# Nanobody variants against UPF0102 protein C8P69_1077

The target is the bacterial UPF0102 protein C8P69_1077.

Target sequence: MRREADPRRTAAVARGRVAEGFAMLLLLAKGYRILARRWRGAGAEIDIIARRGDVVVFVEVKARASMDLAELALAAPQRRRITAAADAYLARHPHQARGHRRYDMILVSQGGWPRHIEGAFDADV

Starting nanobody, numbered sequentially along the chain: QLQLVESGGGLVQAGGSMRLSCAASRNISNVVMGWHRQAPGKQRELVAKIIDTLGDYADSVKGRFTISRDNTKNTVYLQMNSLKVEDTAVYYCAALDKRTAKKYWGQGTQVTVSS

Folding the sequences together gives this model.
């Protein structure tokens, strides 16, 4: 019996889990408090929601070693889904809506240093 | 407080090139910089933004426009090539302070592309 359909698919899932763990450790080391993980709302999922001071941050984690920085921009539909999910989160957690919000990306590779791209996109797009 | 001053706009023929500059009143190494535009009767739209060295572009300008920055001069540039009449707009410089998430806007510079 086949336990897993494809070794590459299984490895991709494992890389995603590891990348999220590294991203959380990076955020904690930078002084962020983690508010939620894999939070679902408005038809989308936000990988990490965190806060530092007056800024709540909605984070997308990418587990890719080879992605060129020029290719890191999220497509407009993805940005809209993430911002809608963020709106839903803040509607349910009004204390977290005070101050400002930021949308970040964290890039994690097995062979390289994690990169934290603060302000990778915003709600205006 | 961050102040932004655009320059470089004007009249250009279709197919031509133009470079816009945005001078910031302080260091921009921790700031996301970008360009928006607003054509007559249209909503303001993002044209390009730069995070560190990463440029992100609207589909309508990909391959024709290039955003770049010079942190030593606290200036960001928009190189516009192969200009089209539909690129006619007021171009605004925008900034997002990464630490505070506050946003800032310039006063705009007119770009007019004639056929």
């Amino acid at each position: 019996m086949r336990r897993e359909a494809d070794p590459r698919r299984t490895a991709a899932v494992a890389r995603g889990r590891v990348a999220e763990g590294f991203a959380m450790l990076l955020l904690l080391a930078k002084g962020y408090r983690i508010l939620a993980r894999r939070w679902r709302g408005a038809g989308a999922e936000i990988d990490i929601i965190a806060r530092r001071g007056d800024v709540v941050v909605f984070v997308e984690v990418k587990a890719r070693a080879s992605m060129d920085l020029a290719e890191l921009a999220l497509a407009a539909p993805q940005r809209r889904r993430i911002t809608a999910a963020a709106d839903a989160y803040l509607a349910r957690h009004p204390h977290q809506a005070r101050g400002h919000r930021r949308y970040d990306m964290i890039l994690v590779s097995q062979g390289g240093w994690p990169r934290h791209i603060e302000g990778a996109f915003d709600a205006d797009v | 407080q961050l102040q932004l001053v655009e320059s470089g706009g004007g009249l250009v023929q279709a197919g031509g090139s133009m470079r816009l500059s945005c001078a910031a009143s302080r260091n921009i190494s921790n700031v996301v910089m970008g360009w928006h535009r607003q054509a007559p009767g249209k909503q303001r739209e993002l044209v390009a933004k730069i995070i560190d060295t990463l440029g992100d572009y609207a589909d309508s300008v990909k391959g024709r426009f290039t955003i770049s920055r010079d942190n030593t001069k606290n200036t960001v540039y928009l190189q516009m090539n192969s200009l089209k009449v539909e690129d006619t707009a007021v171009y605004y410089c925008a900034a997002l302070d990464k630490r505070t998430a506050k946003k800032y806007w310039g006063q705009g510079t007119q770009v007019t592309v004639s056929s």

All structures, and every judgment that an edit helps, harms or preserves binding, are computed rather than measured.

## CDR3 beside the target's strands

The first mutant carries L96V in CDR3, and predicted binding is reduced. In the parent (the best design so far, here the starting nanobody), Leu96 rests against target Gly119. The mutant has no reliable bound model, so its contacts are unknown. Glycine has no side chain to meet a partner halfway, and the shorter valine may fail to reach it.

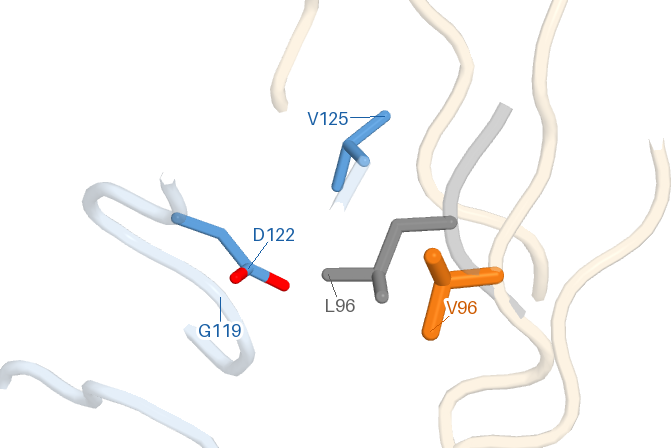
L96V beside target Gly119, Asp122 and Val125, with the old side chain in gray, the new one in orange and target residues in blue. In every panel, a dashed line is a polar contact in that particular model; the discussion ignores those that don't recur across predictions.

K98W, also in CDR3, is predicted to weaken binding. The parent's Lys98 makes a backbone hydrogen bond to target Arg102 and lies against target Glu118. The tryptophan mutant cannot be placed with confidence. A flexible, positive side chain plausibly suits the neighboring glutamate better than a broad, neutral ring does.

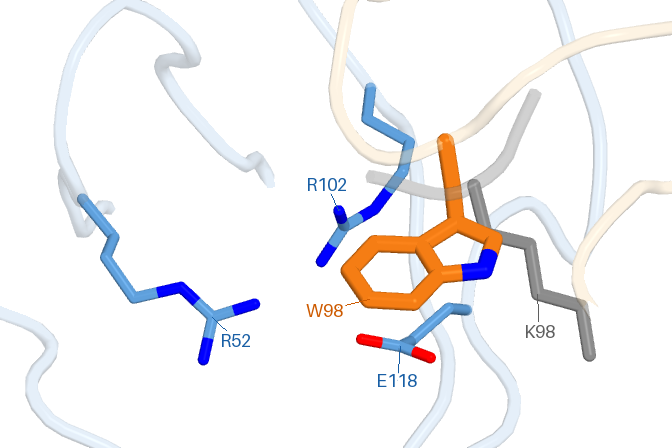
K98W laid onto the parent's pose, with target Arg52, Arg102 and Glu118.

The CDR3 mutant A101N scores below the parent. The methyl group of binder Ala101 fits against target Val55 and Arg102, whereas asparagine yields no dependable complex. Its amide is both larger and more polar, and either property could be unwelcome beside the valine.

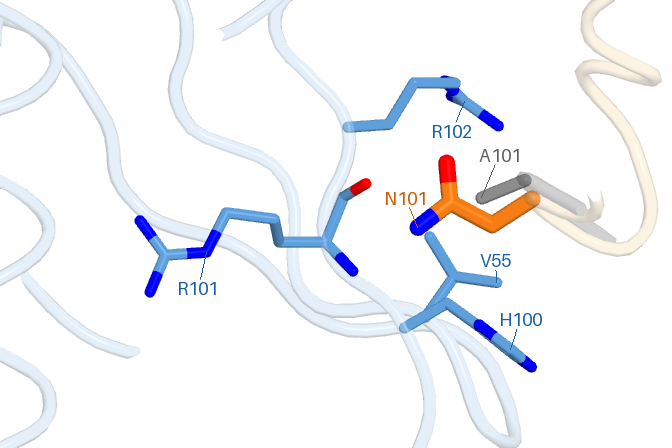
A101N overlaid on the parent's pose, near target Val55, His100, Arg101 and Arg102.

## Contacts across the three CDRs

For L54T in CDR2, the predicted effect is negative. Binder Leu54 meets Leu69 on a target helix, a simple hydrophobic pairing. With threonine, the nanobody's placement becomes uncertain. A shorter, partly polar side chain would cover less of the target leucine, which may matter in this parent.

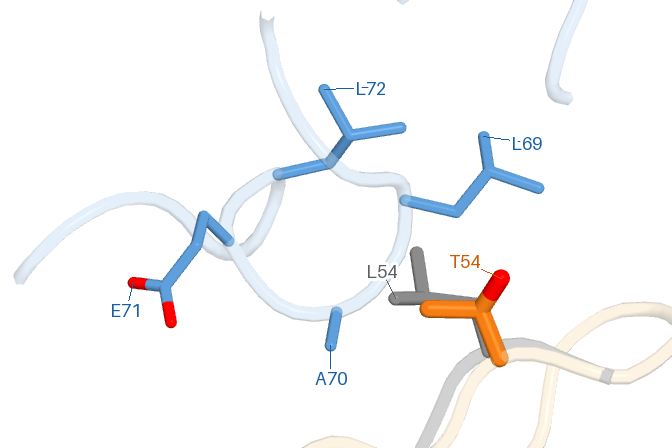
L54T laid onto the parent's pose, beside target Leu69, Ala70, Glu71 and Leu72.

Back in CDR3, A101L reduces predicted binding. Leucine keeps the nonpolar character of the alanine that touches target Val55 and Arg102, yet no convincing bound arrangement emerges. Since polar asparagine also scores below alanine, size looks a likelier cause than polarity.

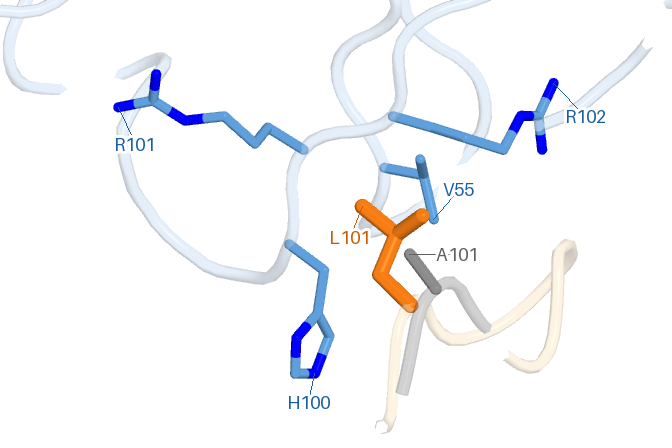
A101L superimposed on the parent's pose, with target Val55, His100, Arg101 and Arg102.

V32Q in CDR1 is predicted to weaken binding. The parent's Val32 only grazes target Glu118 and Gly119, and the mutant's model is too uncertain to show where glutamine goes. Such light contact explains little, though a longer polar side chain might find neither room nor a hydrogen-bond partner.

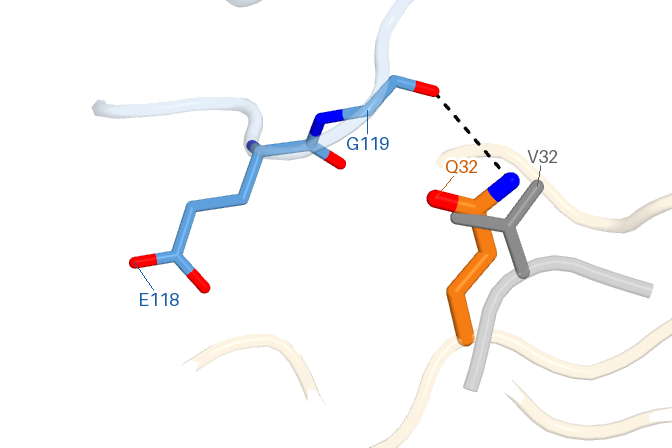
V32Q next to target Glu118 and Gly119.

With V32L at the same position, predicted binding is reduced. The faint contact of valine with target Glu118 and Gly119 again gives way to an unresolved complex. Staying hydrophobic is evidently not enough, which suggests that valine's compact shape matters, either at the interface or within the nanobody.

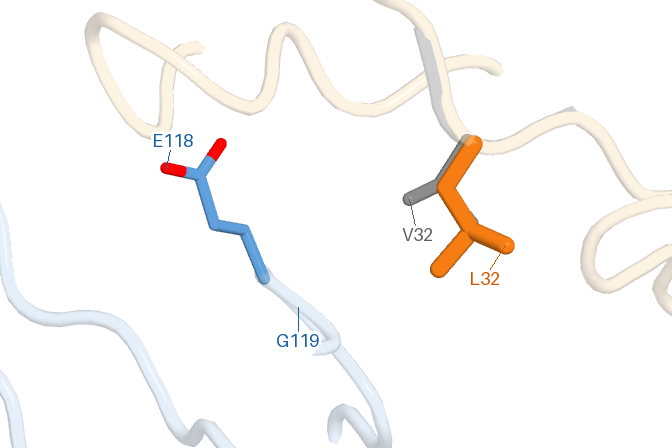
V32L next to target Glu118 and Gly119.

A101W in CDR3 scores below the parent. It puts the largest side chain where binder Ala101 nestles against target Val55 and Arg102, and no trustworthy contacts can be read from the mutant. An indole ring probably cannot fit without pushing the loop away from the target's strands.

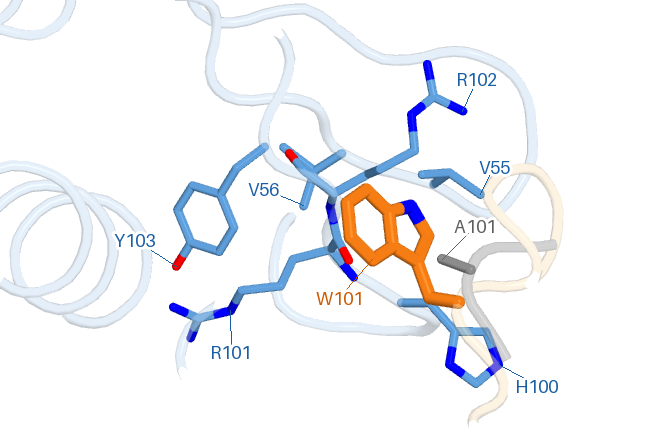
A101W laid onto the parent's pose, among target Val55, Val56, His100, Arg101, Arg102 and Tyr103.

The CDR2 edit D52W has a negative predicted effect. In the parent, Asp52 forms a salt bridge with target Arg115. Tryptophan cannot supply that negative charge, and the mutant's binding mode is unclear. The lost charge, the added bulk or both could be responsible.

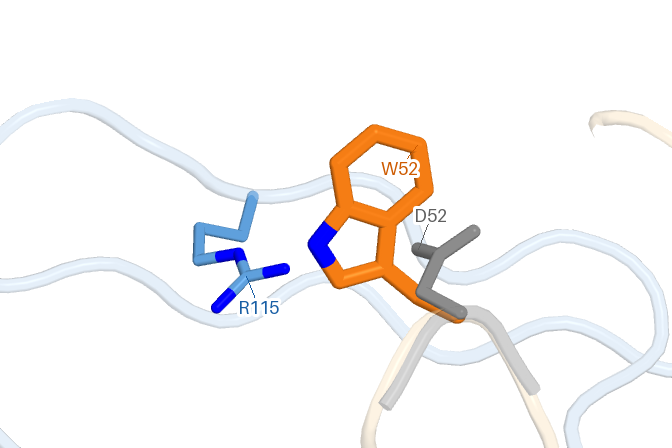
D52W overlaid on the parent's pose, with target Arg115.

A101H in CDR3 is predicted to weaken binding. The parent's alanine contacts target Val55 and Arg102, while the histidine mutant finds no well-defined position on the target. Amide, aliphatic and aromatic replacements all score below alanine, so the simplest reading is a shortage of space.

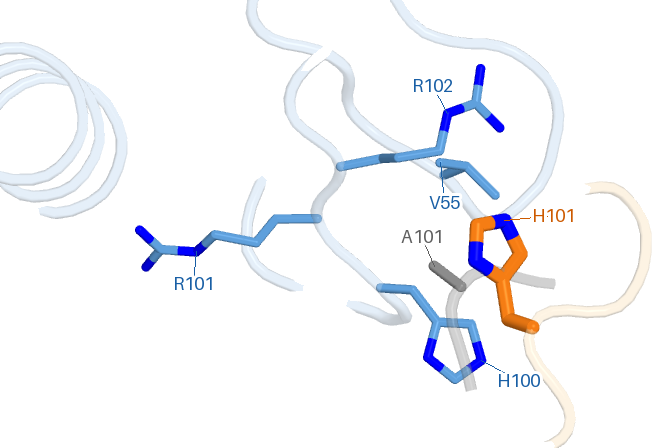
A101H near target Val55, His100, Arg101 and Arg102.

## The edges of CDR2 and CDR3

With R99Y in CDR3, predicted binding is reduced. Binder Arg99 only brushes target Val55 and Arg102, and the tyrosine mutant gives no reliable complex. The contacts do not account for the drop. A bulky ring might disturb how the loop presents the neighboring Lys98 and Ala101.

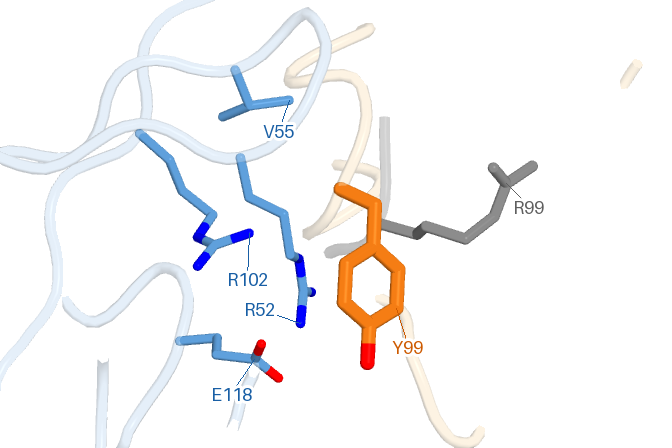
R99Y laid onto the parent's pose, with target Arg52, Val55, Arg102 and Glu118.

With T53D in CDR2, predicted binding is improved. Neither the old threonine nor the new aspartate holds a steady contact with the target in this comparison, and framework Leu46 of the binder loses its contact with target Val125. The contacts therefore leave the gain unexplained, although extra negative charge on the loop facing target Arg115 may help. T53D is carried forward into the new parent.

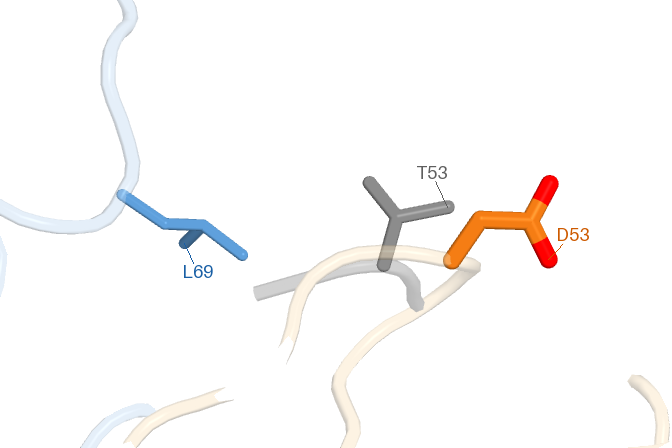
T53D, with target Leu69 nearby.

R99P, made on the T53D parent, is predicted to strengthen binding by a large margin. Like the arginine before it, binder Pro99 makes only glancing contact with target Val55, so direct packing offers no explanation. Proline restricts the backbone and may hold CDR3 in a shape suited to binding. That would also fit the tyrosine result, where the charge is removed without any such restraint. The parent now carries T53D and R99P.

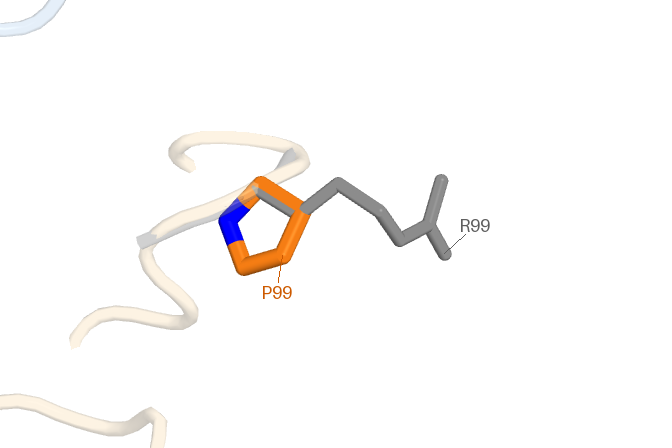
R99P, with no target residue close enough to be drawn.

## CDR2 and the target's helical surface

On this parent, L54T leaves predicted binding about unchanged. Binder Thr54 sits against target Leu69, as leucine does. The same edit scores below the starting nanobody, so its cost depends on the background. Perhaps the interface with Asp53 and Pro99 leans less on this one hydrophobic contact. The parent keeps Leu54.

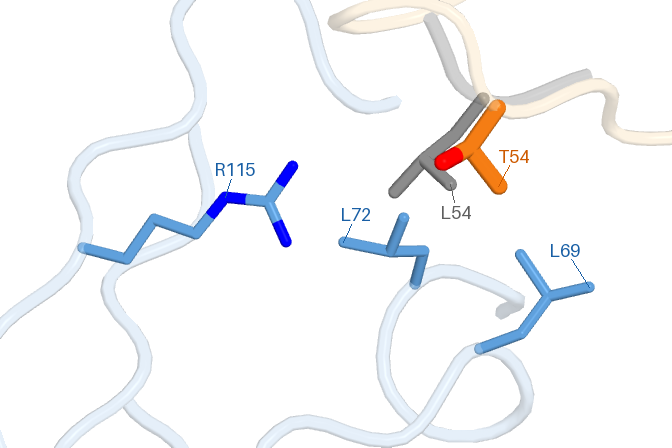
L54T beside target Leu69, Leu72 and Arg115.

The CDR2 mutant D56L scores above the parent. Binder Asp56 scarcely reaches target Ala73, whereas Leu56 settles against target Ala70, Ala73 and Leu74. These nonpolar helical residues offer a carboxylate little in exchange for shedding its water, so covering them with leucine is a likely source of the gain.

Contacts also shift elsewhere. Binder Val32 now meets target Val125, binder His36 meets target Asp124, and binder Lys49 hydrogen-bonds to the backbone of target Gly119. Meanwhile, binder Asp52 loses its salt bridge to target Arg115, and binder Ala101 parts from target Arg102. D56L joins T53D and R99P in the parent.

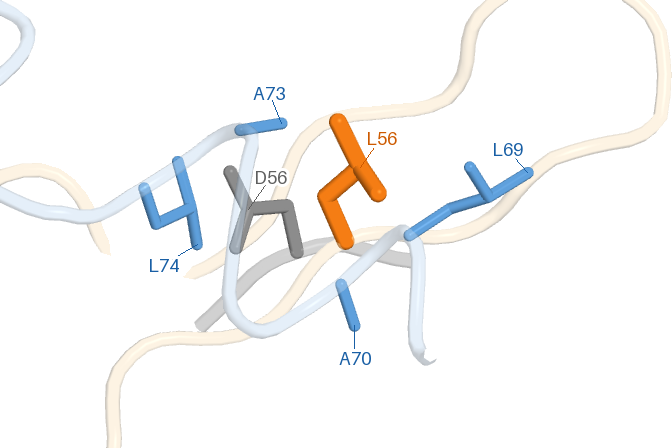
D56L with target Leu69, Ala70, Ala73 and Leu74.

## Around target Ile117 and Glu118

K98R in CDR3 has an essentially neutral predicted effect. Both residues make the backbone hydrogen bond to target Arg102 and lie along target Glu118, but arginine trades lysine's salt bridge with that glutamate for a hydrogen bond to its backbone.

Binder His36 gains a hydrogen bond to the backbone of target Asp124, and binder Ala101 regains target Arg102. In exchange, binder Val32 leaves target Val125, and binder Lys49 loses its hydrogen bonds to the backbone of target Gly119 and Asp122. These changes seem to cancel, suggesting that either long, positive side chain serves. Lys98 stays.

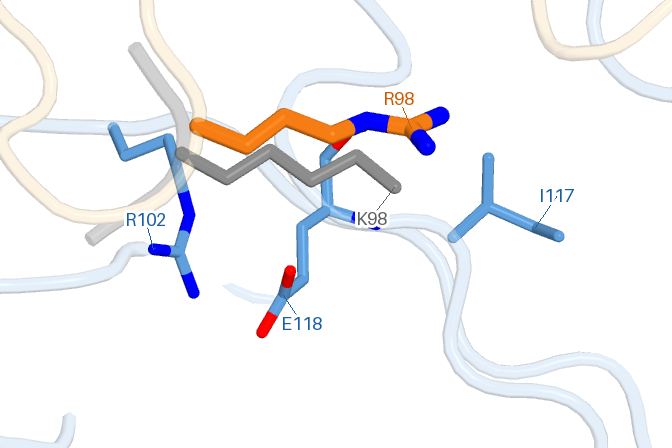
K98R alongside target Arg102, Ile117 and Glu118.

The CDR2 mutant L54Q scores about level with the parent. Binder Leu54 touches target Leu69 and Ile117, while glutamine keeps only Leu69, presumably through its methylene groups. Binder Asp52 recovers its salt bridge to target Arg115, and binder Leu56 extends to target Leu69. Binder Val32 and Lys49 both lose contact with target Val125, and Lys49 also gives up its hydrogen bond to the backbone of target Asp122. The gains may offset the losses, and the parent retains Leu54.

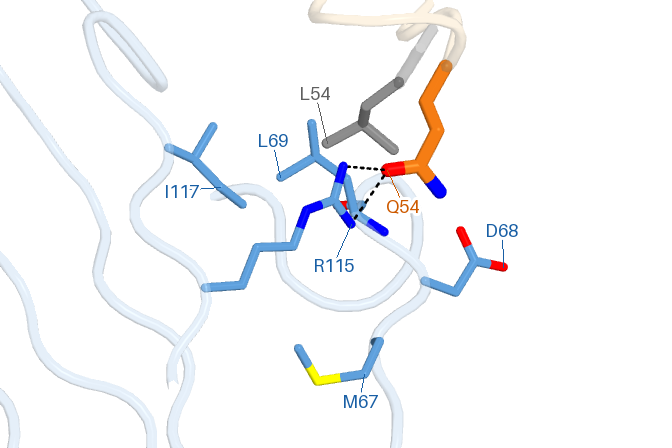
L54Q among target Met67, Asp68, Leu69, Arg115 and Ile117.

V32I in CDR1 reduces predicted binding. The parent's Val32 sits against target Val125, but isoleucine only skims target Glu118, Gly119 and Val125. Binder Lys49 loses its hydrogen bonds to the backbone of target Gly119 and Asp122. The salt bridge that binder Asp53 makes with target Arg115 in this parent also disappears. One extra carbon may be enough to shift the fit, consistent with the glutamine and leucine results. Val32 is kept.

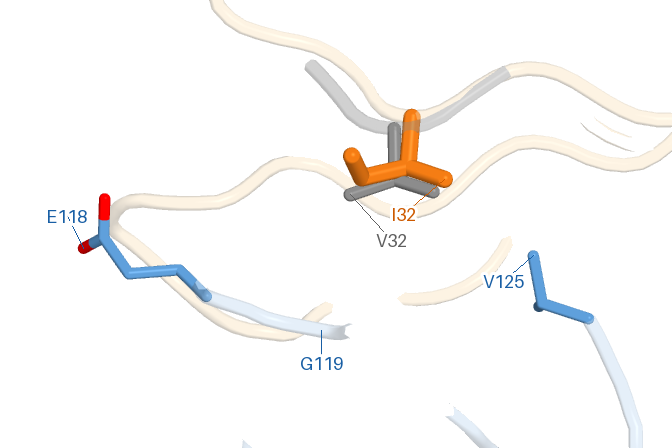
V32I with target Glu118, Gly119 and Val125.

## The whole interface

The best design overall carries T53D, R99P and D56L. Its predicted binding is greatly improved over the starting nanobody, and its interface is modelled with confidence.

Final sequence: QLQLVESGGGLVQAGGSMRLSCAASRNISNVVMGWHRQAPGKQRELVAKIIDDLGLYADSVKGRFTISRDNTKNTVYLQMNSLKVEDTAVYYCAALDKPTAKKYWGQGTQVTVSS

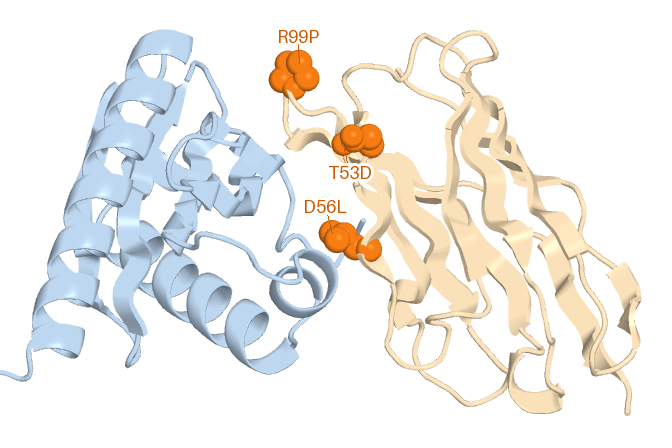
The whole final complex, with the target in pale blue, the binder in pale orange and side chains that differ from the start as orange spheres.

The predictions favor a CDR2 that combines hydrophobic cover with negative charge. Binder Leu56 covers target Ala70, Ala73 and Leu74, binder Leu54 spans target Leu69 and Ile117, and binder Ile51 meets target Ile117 and Ala120. Position 54 accepts threonine or glutamine in the improved parents, without gain. Aspartates are favored at binder positions 52 and 53, where either can pair with target Arg115. In the final model, Asp53 does so.

In CDR3, the predictions favor a long, positive side chain at 98 beside target Glu118, with a backbone hydrogen bond to target Arg102. They also favor proline at 99, probably for loop shape, and a small alanine at 101 against target Val55 and His100. Binder Lys102 touches that histidine too.

The target's C-terminal loop is held by both polar and nonpolar contacts. Binder Val32, Ala94 and Leu96 gather around target Val125, and binder Lys49 hydrogen-bonds to the backbone of target Gly119, Ala120 and Asp122. Binder Lys103 pairs with target Asp122 and Asp124, while the nanobody's framework His36 and Trp105 lie against Asp124. Of these binder positions, only 32 and 96 are tested by edits, so the others' roles rest on the model alone.

The predictions argue against enlarging binder Val32 or Ala101, shortening Leu96 to valine, or placing large aromatic rings at binder positions 52, 98 or 99. They favor added hydrophobic surface at position 56, where it meets a nonpolar patch of the target.